Designing a nanobody against an acyl carrier protein

The target is an acyl carrier protein from Desulfovibrionaceae, and the binder is a 114-residue nanobody.

Target: MQQKTPEEFLQFLADVLMYDEAPLAMQEPFPALVFDSTGKLMLAAAVEQEYGFSLSLDDLVSCRTPGEVYELINKRA

Starting nanobody: QVQLVETGGGLVQPGGSLRLSCTASGFTFIIRAVTWYRQAPGKQRELVAVINLKFNVTNYTDSVRGRFTISRDNTKNMVYLQMNSLKPEDTAVYYCNVNRGDSWGQGTQVTVSS

In silico complex, binder last:
């Protein structure tokens, strides 16, 4: 699987989480209402489809920023 | 004004099946995701299943995984929740929600009892 650039990854997250009010940033915390339980379930499913491995809700609860999710995915790839 | 109508609930024995339907109207936006929630008396509303229609991916909370299936009928612009192997703990009013919005329908009652 080709690794996304940071910009491609931020757009992937925005699409998955349906967040288009402001650009996401790798080092800024997710907006709280965006990265709730529903958002985490959507993201876990999208990651499994895109990258072929499963993330748990526990994996995602430890992530506060898009950058932390990016690094988590890269460790598993 | 978004209108959501949930149908398909009913009384069923343990081990039985039901299929819920979600119909949305009264809007000009594109539906990008549908989420099912449920609420039992005296409990908080809890997440059940989600479908992201852009990526055509689904996910479920652990308590229903393997028993429930969320799906889409593109020709009728409807989303379904197929519930198999129903248990008494699935008893609740079931609600659908679109695009993680603030609009809610009346819900549909599911009762699993001998």
């Amino acid at each position: 699987m080709q690794q996304k650039t940071p910009e491609e990854f931020l757009q992937f997250l925005a699409d998955v989480l349906m967040y288009d009010e402001a650009p996401l940033a790798m080092q800024e915390p997710f907006p709280a209402l965006v990265f709730d339980s529903t958002g985490k379930l959507m993201l876990a499913a999208a990651v499994e489809q895109e990258y072929g491995f499963s993330l748990s809700l526990d994996d995602l609860v430890s992530c506060r920023t898009p950058g932390e999710v990016y690094e988590l995915i890269n460790k598993r790839a | 004004q978004v209108q959501l109508v949930e149908t398909g609930g009913g009384l069923v024995q343990p081990g039985g099946s039901l299929r819920l339907s979600c119909t949305a109207s009264g809007f000009t936006f594109i539906i990008r995701a549908v989420t099912w929630y449920r609420q039992a008396p005296g409990k908080q509303r809890e997440l059940v299943a989600v479908i992201n229609l852009k990526f055509n991916v689904t996910n479920y909370t652990d308590s229903v995984r393997g028993r429930f299936t969320i799906s889409r009928d593109n020709t009728k612009n409807m989303v379904y929740l197929q519930m198999n192997s129903l248990k008494p703990e699935d008893t609740a009013v079931y609600y659908c929600n679109v695009n993680r919005g603030d609009s809610w329908g009346q819900g549909t009652q599911v009762t699993v009892s001998s």

The target's site combines helical residues, including Phe12, Asp15, Val16, Thr38, Leu41, Met42, Ala45 and Gln49, with loop residues such as Met18, Asp20 and Asp36. Numbering runs sequentially along each chain, without an antibody scheme. All structures and binding outcomes here are computed, and none is measured. Each trial modifies the reference, the best nanobody so far. Substituted residues are always the binder's, and the partners they contact are the target's.

1. What does F55L/R100K do? In CDR2, Phe55 rests against Phe12, Asp15 and Val16. In CDR3, Arg100 forms a salt bridge with Asp36 and hydrogen-bonds to the backbone of Leu17, Leu33 and Val34. Result: The variant is predicted to bind better and becomes the reference. Leu55 gives up Phe12, while Lys100 keeps the salt bridge without the backbone bonds. Binder Asn52 gains contacts with Asp15 and Met42, but neither substitution can be credited from this comparison.

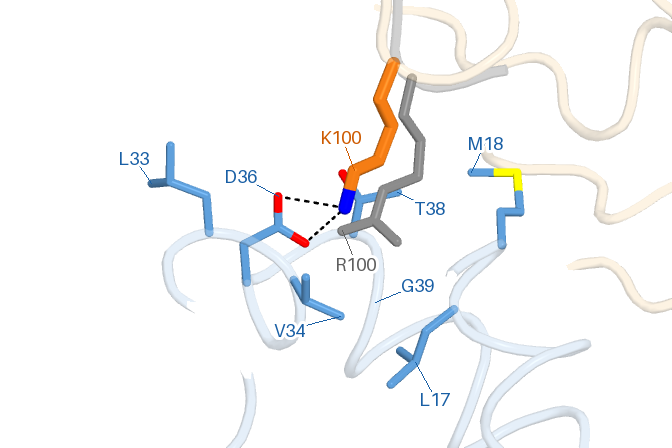
R100K near target Met18, Asp36 and Thr38, with the old side chain gray, the new one orange and target residues blue. Here and below, any dashes link polar atoms that lie close in one sampled model; the text counts only contacts that most of the models share.

2. How does N59D fare? Asn59, in CDR2, touches Leu41 and Ala45 and hydrogen-bonds to the Leu41 backbone. Result: It is predicted to diminish binding. Asp59 keeps both neighbors but loses the bond, probably because a carboxylate cannot donate one.

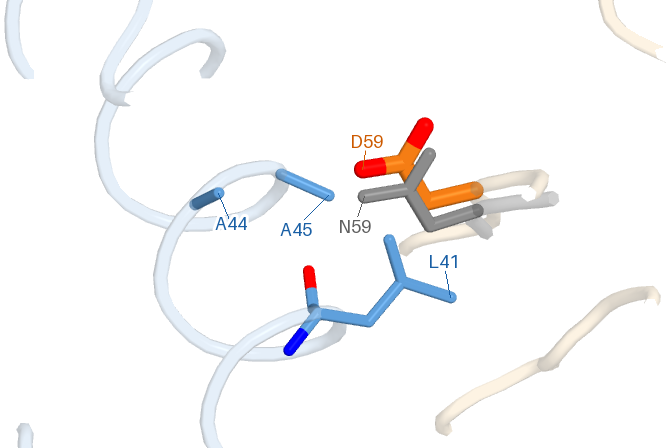
N59D beside target Leu41, Ala44 and Ala45.

3. What about R32G/N52R/V57L/N99Q? Arg32, in CDR1, touches Met18 and pairs with Asp20. In CDR2, Asn52 bonds to the Asp15 and Val16 backbone, and Val57 meets Ala45 and Gln49. CDR3's Asn99 grazes Met18. Result: This is expected to be a much weaker binder. No reliable pose emerges, and the blame cannot be divided.

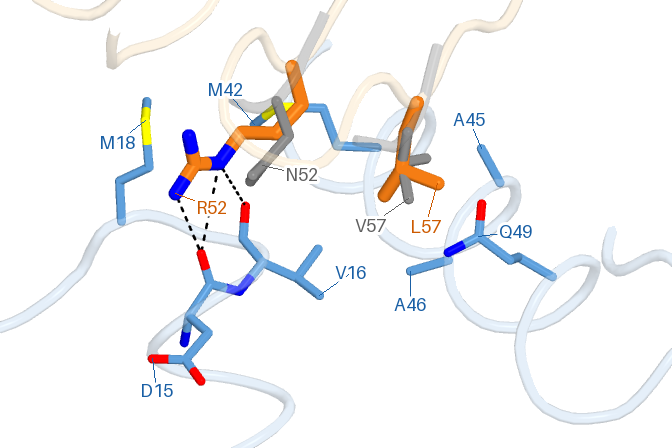
N52R and V57L near target Val16, Met42 and Ala45.

4. What follows from N52Y/L55I/N59Y/K100H? Asn52 and Leu55 contact Asp15 and Val16, Asn59 bonds to Leu41, and Lys100 pairs with Asp36. Result: The set is predicted to be very harmful, leaving the placement uncertain. Histidine, usually neutral, may forfeit the salt bridge, though any of the substitutions could contribute.

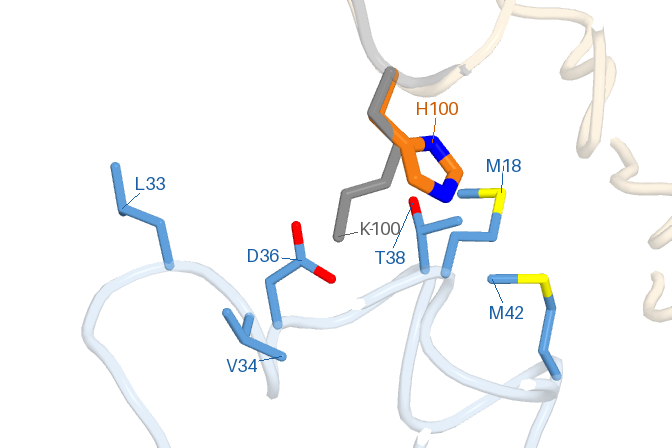
K100H near target Asp36 and Thr38, overlaid on the earlier design's pose.

5. How does N56S/V57Y compare? Asn56, in CDR2, only brushes Gln49, while Val57 sits against Ala45 and Gln49. Result: The pair is predicted to bind far worse, with no dependable pose. Tyrosine may be too bulky against this helix, although it is not tested separately.

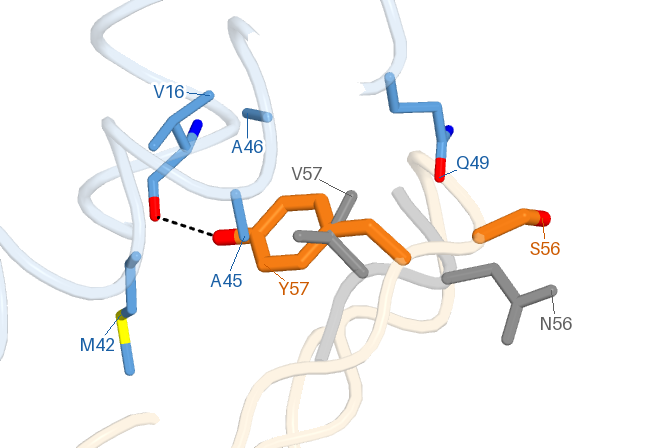
V57Y and N56S near target Ala45, Ala46 and Gln49.

6. What does V57I/N59W bring? Both original residues touch Ala45, and Asn59 bonds to the Leu41 backbone. Result: The variant is predicted to bind more weakly. Ile57 reaches Ala46, but Trp59 lacks the bond, and binder Leu55 loses its backbone bond to Gln49. The added bulk may displace CDR2.

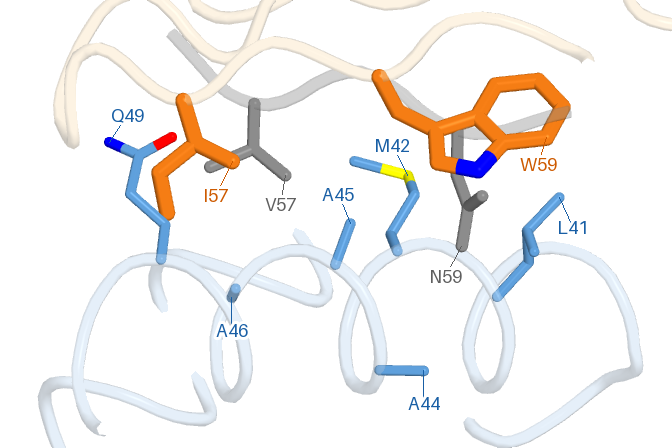
V57I and N59W along target Leu41, Ala45 and Ala46.

7. What happens with R32L/N56K/T58I/N59Y? Arg32 pairs with Asp20, Asn56 skims Gln49, neighboring Thr58 skims Ala45, and Asn59 bonds to Leu41. Result: The combination is predicted to be harmful. Leu32 and Ile58 make no lasting contact, and Tyr59 only leans on Leu41. Losing both the salt bridge and the hydrogen bond plausibly contributes.

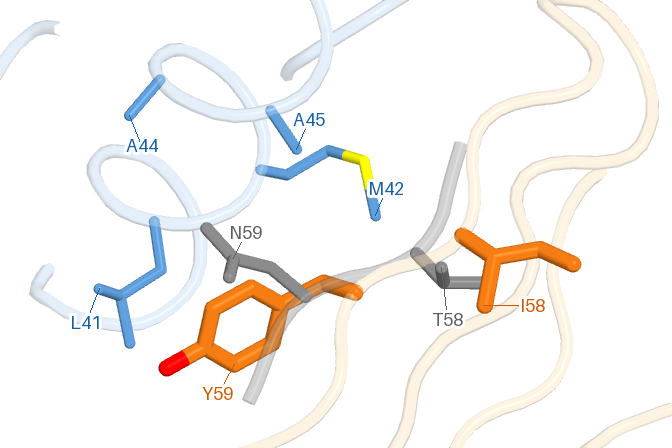
N59Y and T58I near target Leu41 and Ala45.

8. And R32Q/N52G/L55F/N56S? Arg32 pairs with Asp20, Asn52 and Leu55 contact Asp15 and Val16, and Asn56 lies at the margin by Gln49. Result: This design is predicted to bind much more weakly and finds no convincing pose. Removing the charge at 32 and the side chain at 52 may be costly, but neither is isolated.

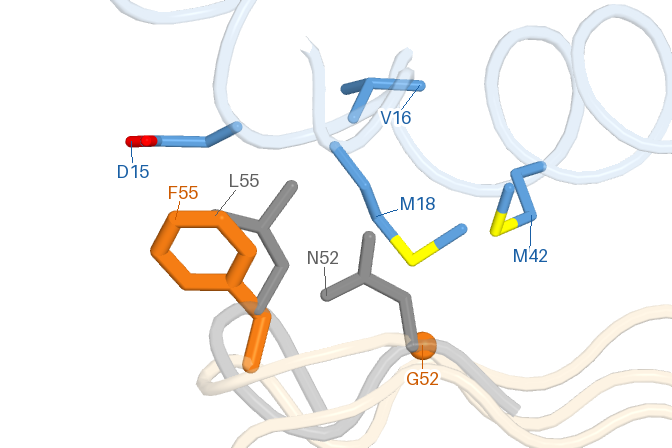
L55F and N52G near target Asp15 and Val16, overlaid on the earlier design's pose.

9. What does V57A do alone? Val57 spans Ala45 and Gln49. Result: It is predicted to bind worse. Ala57 retains only Ala45, and although new nonpolar contacts appear elsewhere, binder Asn52 loses both backbone bonds. The smaller side chain may shift the loop to a position that suits Asn52 poorly.

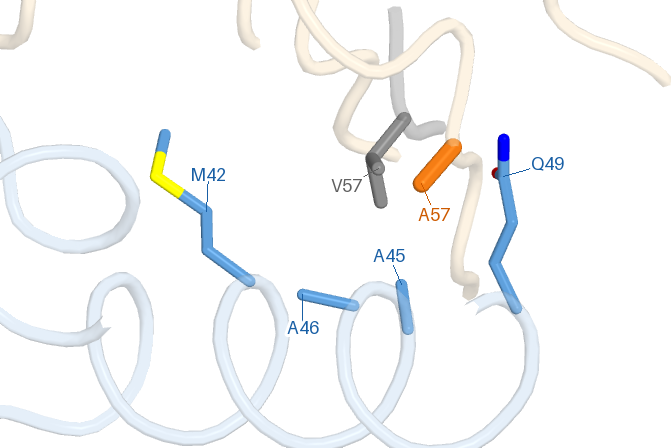
V57A beside target Ala45 and Gln49.

10. How does A33E/L55M fare? Ala33, in CDR1, lies against Met18, and Leu55 against Asp15 and Val16. Result: The pair is predicted to diminish binding. Met55 reaches Phe12 but loses the Gln49 backbone bond. Glu33 hardly engages the target, and binder Lys100 leaves Met18 and Thr38. A carboxylate may be unwelcome beside that methionine.

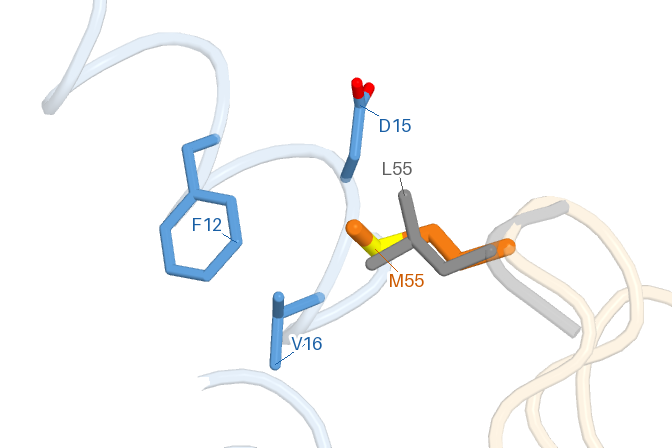
L55M facing target Phe12, Asp15 and Val16.

11. What about N52R/L55M? Both original residues contact Asp15 and Val16, and Asn52 also touches Met42. Result: A weaker binder is expected. Arg52 keeps the backbone bonds and adds Met18, while Met55 preserves leucine's contacts. However, binder Lys54 loses its salt bridge to Asp15, perhaps because of the extra positive charge nearby.

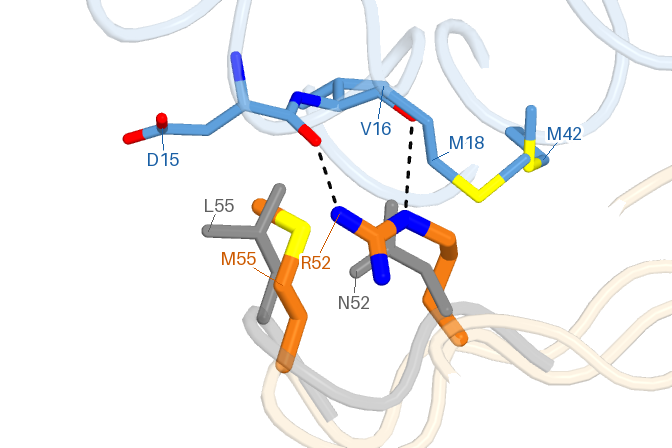
N52R and L55M near target Asp15, Val16 and Met18.

12. What comes of V57I/N99Y? Val57 meets Ala45 and Gln49, and Asn99 scarcely reaches Met18. Result: The variant is predicted to bind worse. Tyr99 contacts Met18, Thr38 and Met42 and hydrogen-bonds to Val34 and Asp36, yet binder Lys100 loses Met18. Ile57 trades Gln49 for Ala46. The new contacts may come at the expense of better ones.

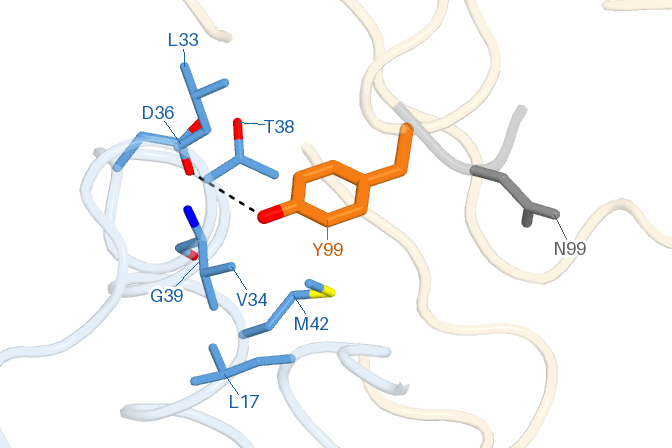
N99Y among target Val34, Asp36, Thr38 and Met42.

13. What does N99I do? Asn99 has just that glancing contact with Met18. Result: It is predicted to be harmful. Ile99 settles against Met18, Thr38 and Met42, while binder Lys100 loses Met18 and Thr38. As with tyrosine, a larger residue here seems to compete with the lysine.

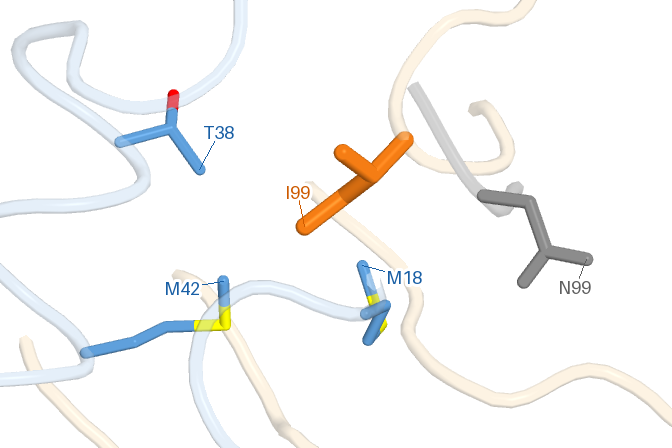
N99I against target Met18, Thr38 and Met42.

14. How does N52Y behave by itself? Asn52 sits between Met42 and the backbone of Asp15 and Val16. Result: It is predicted to bind far more weakly, with no trustworthy pose. A rigid ring probably cannot fit where flexible arginine could, which may also explain trial 4.

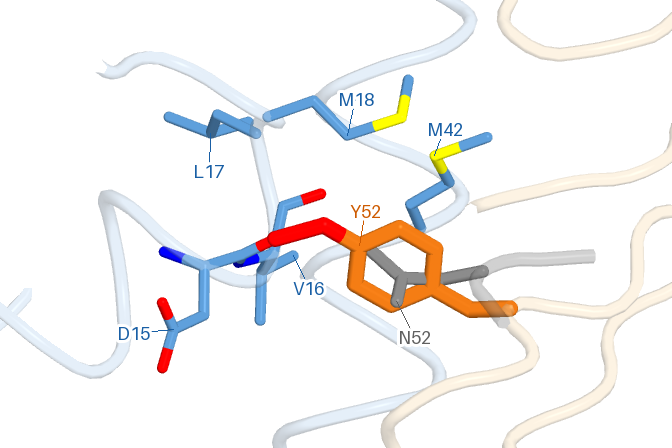
N52Y near target Asp15, Val16 and Met42.

15. What follows from R32I/N59W? Arg32 contacts Met18 and Asp20, while Asn59 contacts Leu41 and Ala45. Result: The pair is expected to be a weaker binder. Ile32 keeps only Met18, and Trp59 only Leu41, without the hydrogen bond. Nonpolar bulk apparently fails to compensate for the lost polar interactions.

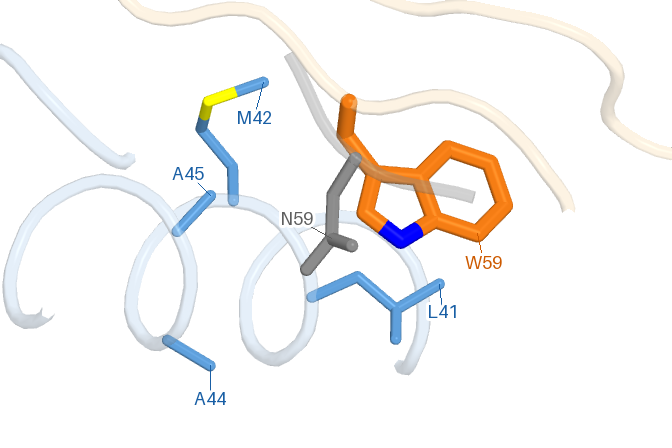
N59W beside target Leu41 and Ala45.

16. What does L55F do alone? Leu55 touches Asp15 and Val16, and its backbone bonds to Gln49. Result: It is predicted to boost binding, giving a new reference. Phe55 keeps these contacts and regains Phe12, an aromatic pairing that likely helps. Binder Lys100 also gains a backbone bond to Val34. This design differs from the start only by R100K, so that substitution appears responsible for the gain in trial 1.

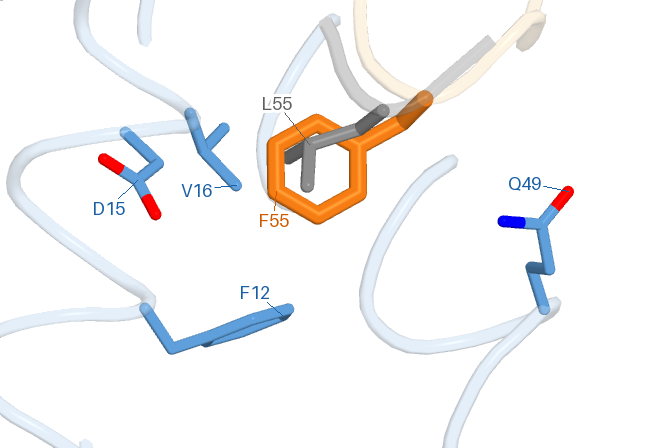
L55F facing target Phe12, Asp15 and Val16.

17. How does N52L/N56V/V57A/N59D compare? Asn52 touches Met42 and bonds to Val16, Asn56 brushes Gln49, Val57 meets Ala45, Ala46 and Gln49, and Asn59 bonds to Leu41. Result: The set is predicted to bind more tightly and becomes the reference. Leu52 nestles against Met42 and Ala46, Val56 stays peripheral, and Ala57 touches Ala45 and Gln49. Asp59 loses the bond and lies near the like-charged Glu48. V57A and N59D were each predicted to be harmful alone, so context appears to matter. Leucine may favor nonpolar packing that accommodates a smaller residue at 57, but no substitution's share is isolated.

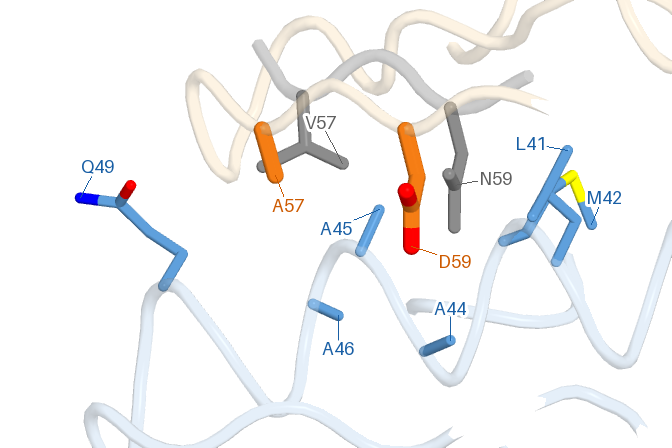
N59D and V57A along target Leu41, Ala45 and Gln49.

18. What does F29S/I30R do? Neither Phe29 nor Ile30, both in CDR1, keeps contact with the target. Result: The pair is predicted to leave binding about unchanged, and the reference stands. The new residues also stay clear of the target, which likely explains this.

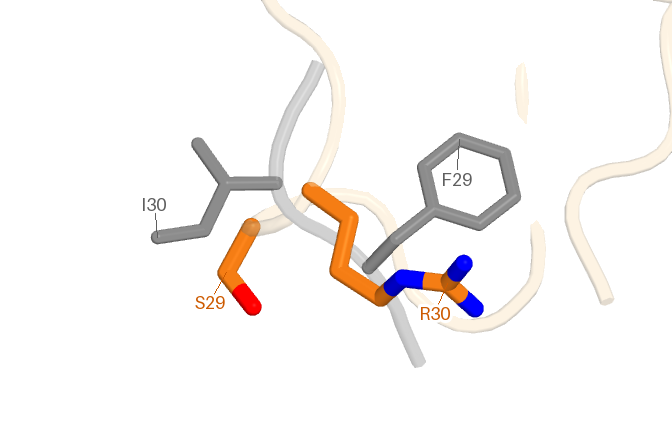
F29S and I30R, with the old binder overlaid on the new pose and no target residue close enough to draw.

The best design is that of trial 17, which carries N52L/N56V/V57A/N59D/R100K. It has a confidently modelled interface and is predicted to bind far better than the start.

Final nanobody: QVQLVETGGGLVQPGGSLRLSCTASGFTFIIRAVTWYRQAPGKQRELVAVILLKFVATDYTDSVRGRFTISRDNTKNMVYLQMNSLKPEDTAVYYCNVNKGDSWGQGTQVTVSS

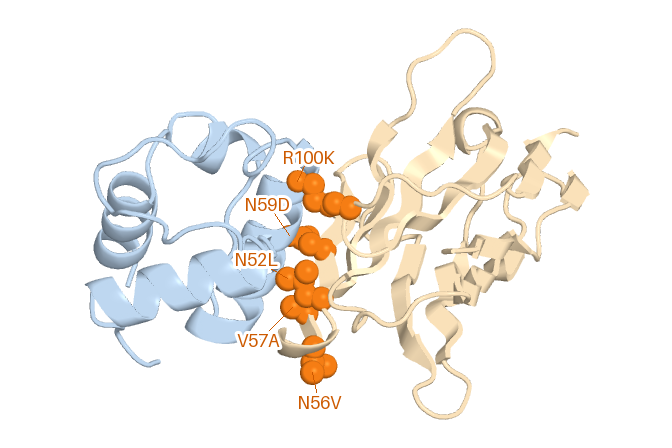
The final complex, with the target pale blue, the binder pale orange and side chains that differ from the start as orange spheres.

For this target, the predictions favor a nonpolar center bordered by positive charges. Binder Arg32, Lys54 and Lys100 pair with target Asp20, Asp15 and Asp36, respectively, and lysine is preferred over arginine at 100. Binder Phe55 supplies a ring for target Phe12 and Val16, while Ala33 and Asn99 offer small side chains to target Met18. The nanobody's Tyr37, Leu47 and Val50, never varied, cover target Thr38, Leu41 and Met42. Binder Leu52, Ala57 and Asp59 line the helix bearing target Ala45 and are supported only as a set with Val56.

The predictions argue against tyrosine at binder position 52 and large nonpolar residues at 99. Less directly, they disfavor bulk at 57 or 59, an acid at 33 and losing the charge at 32. Extra contacts count for little in these models when they displace a neighbor's.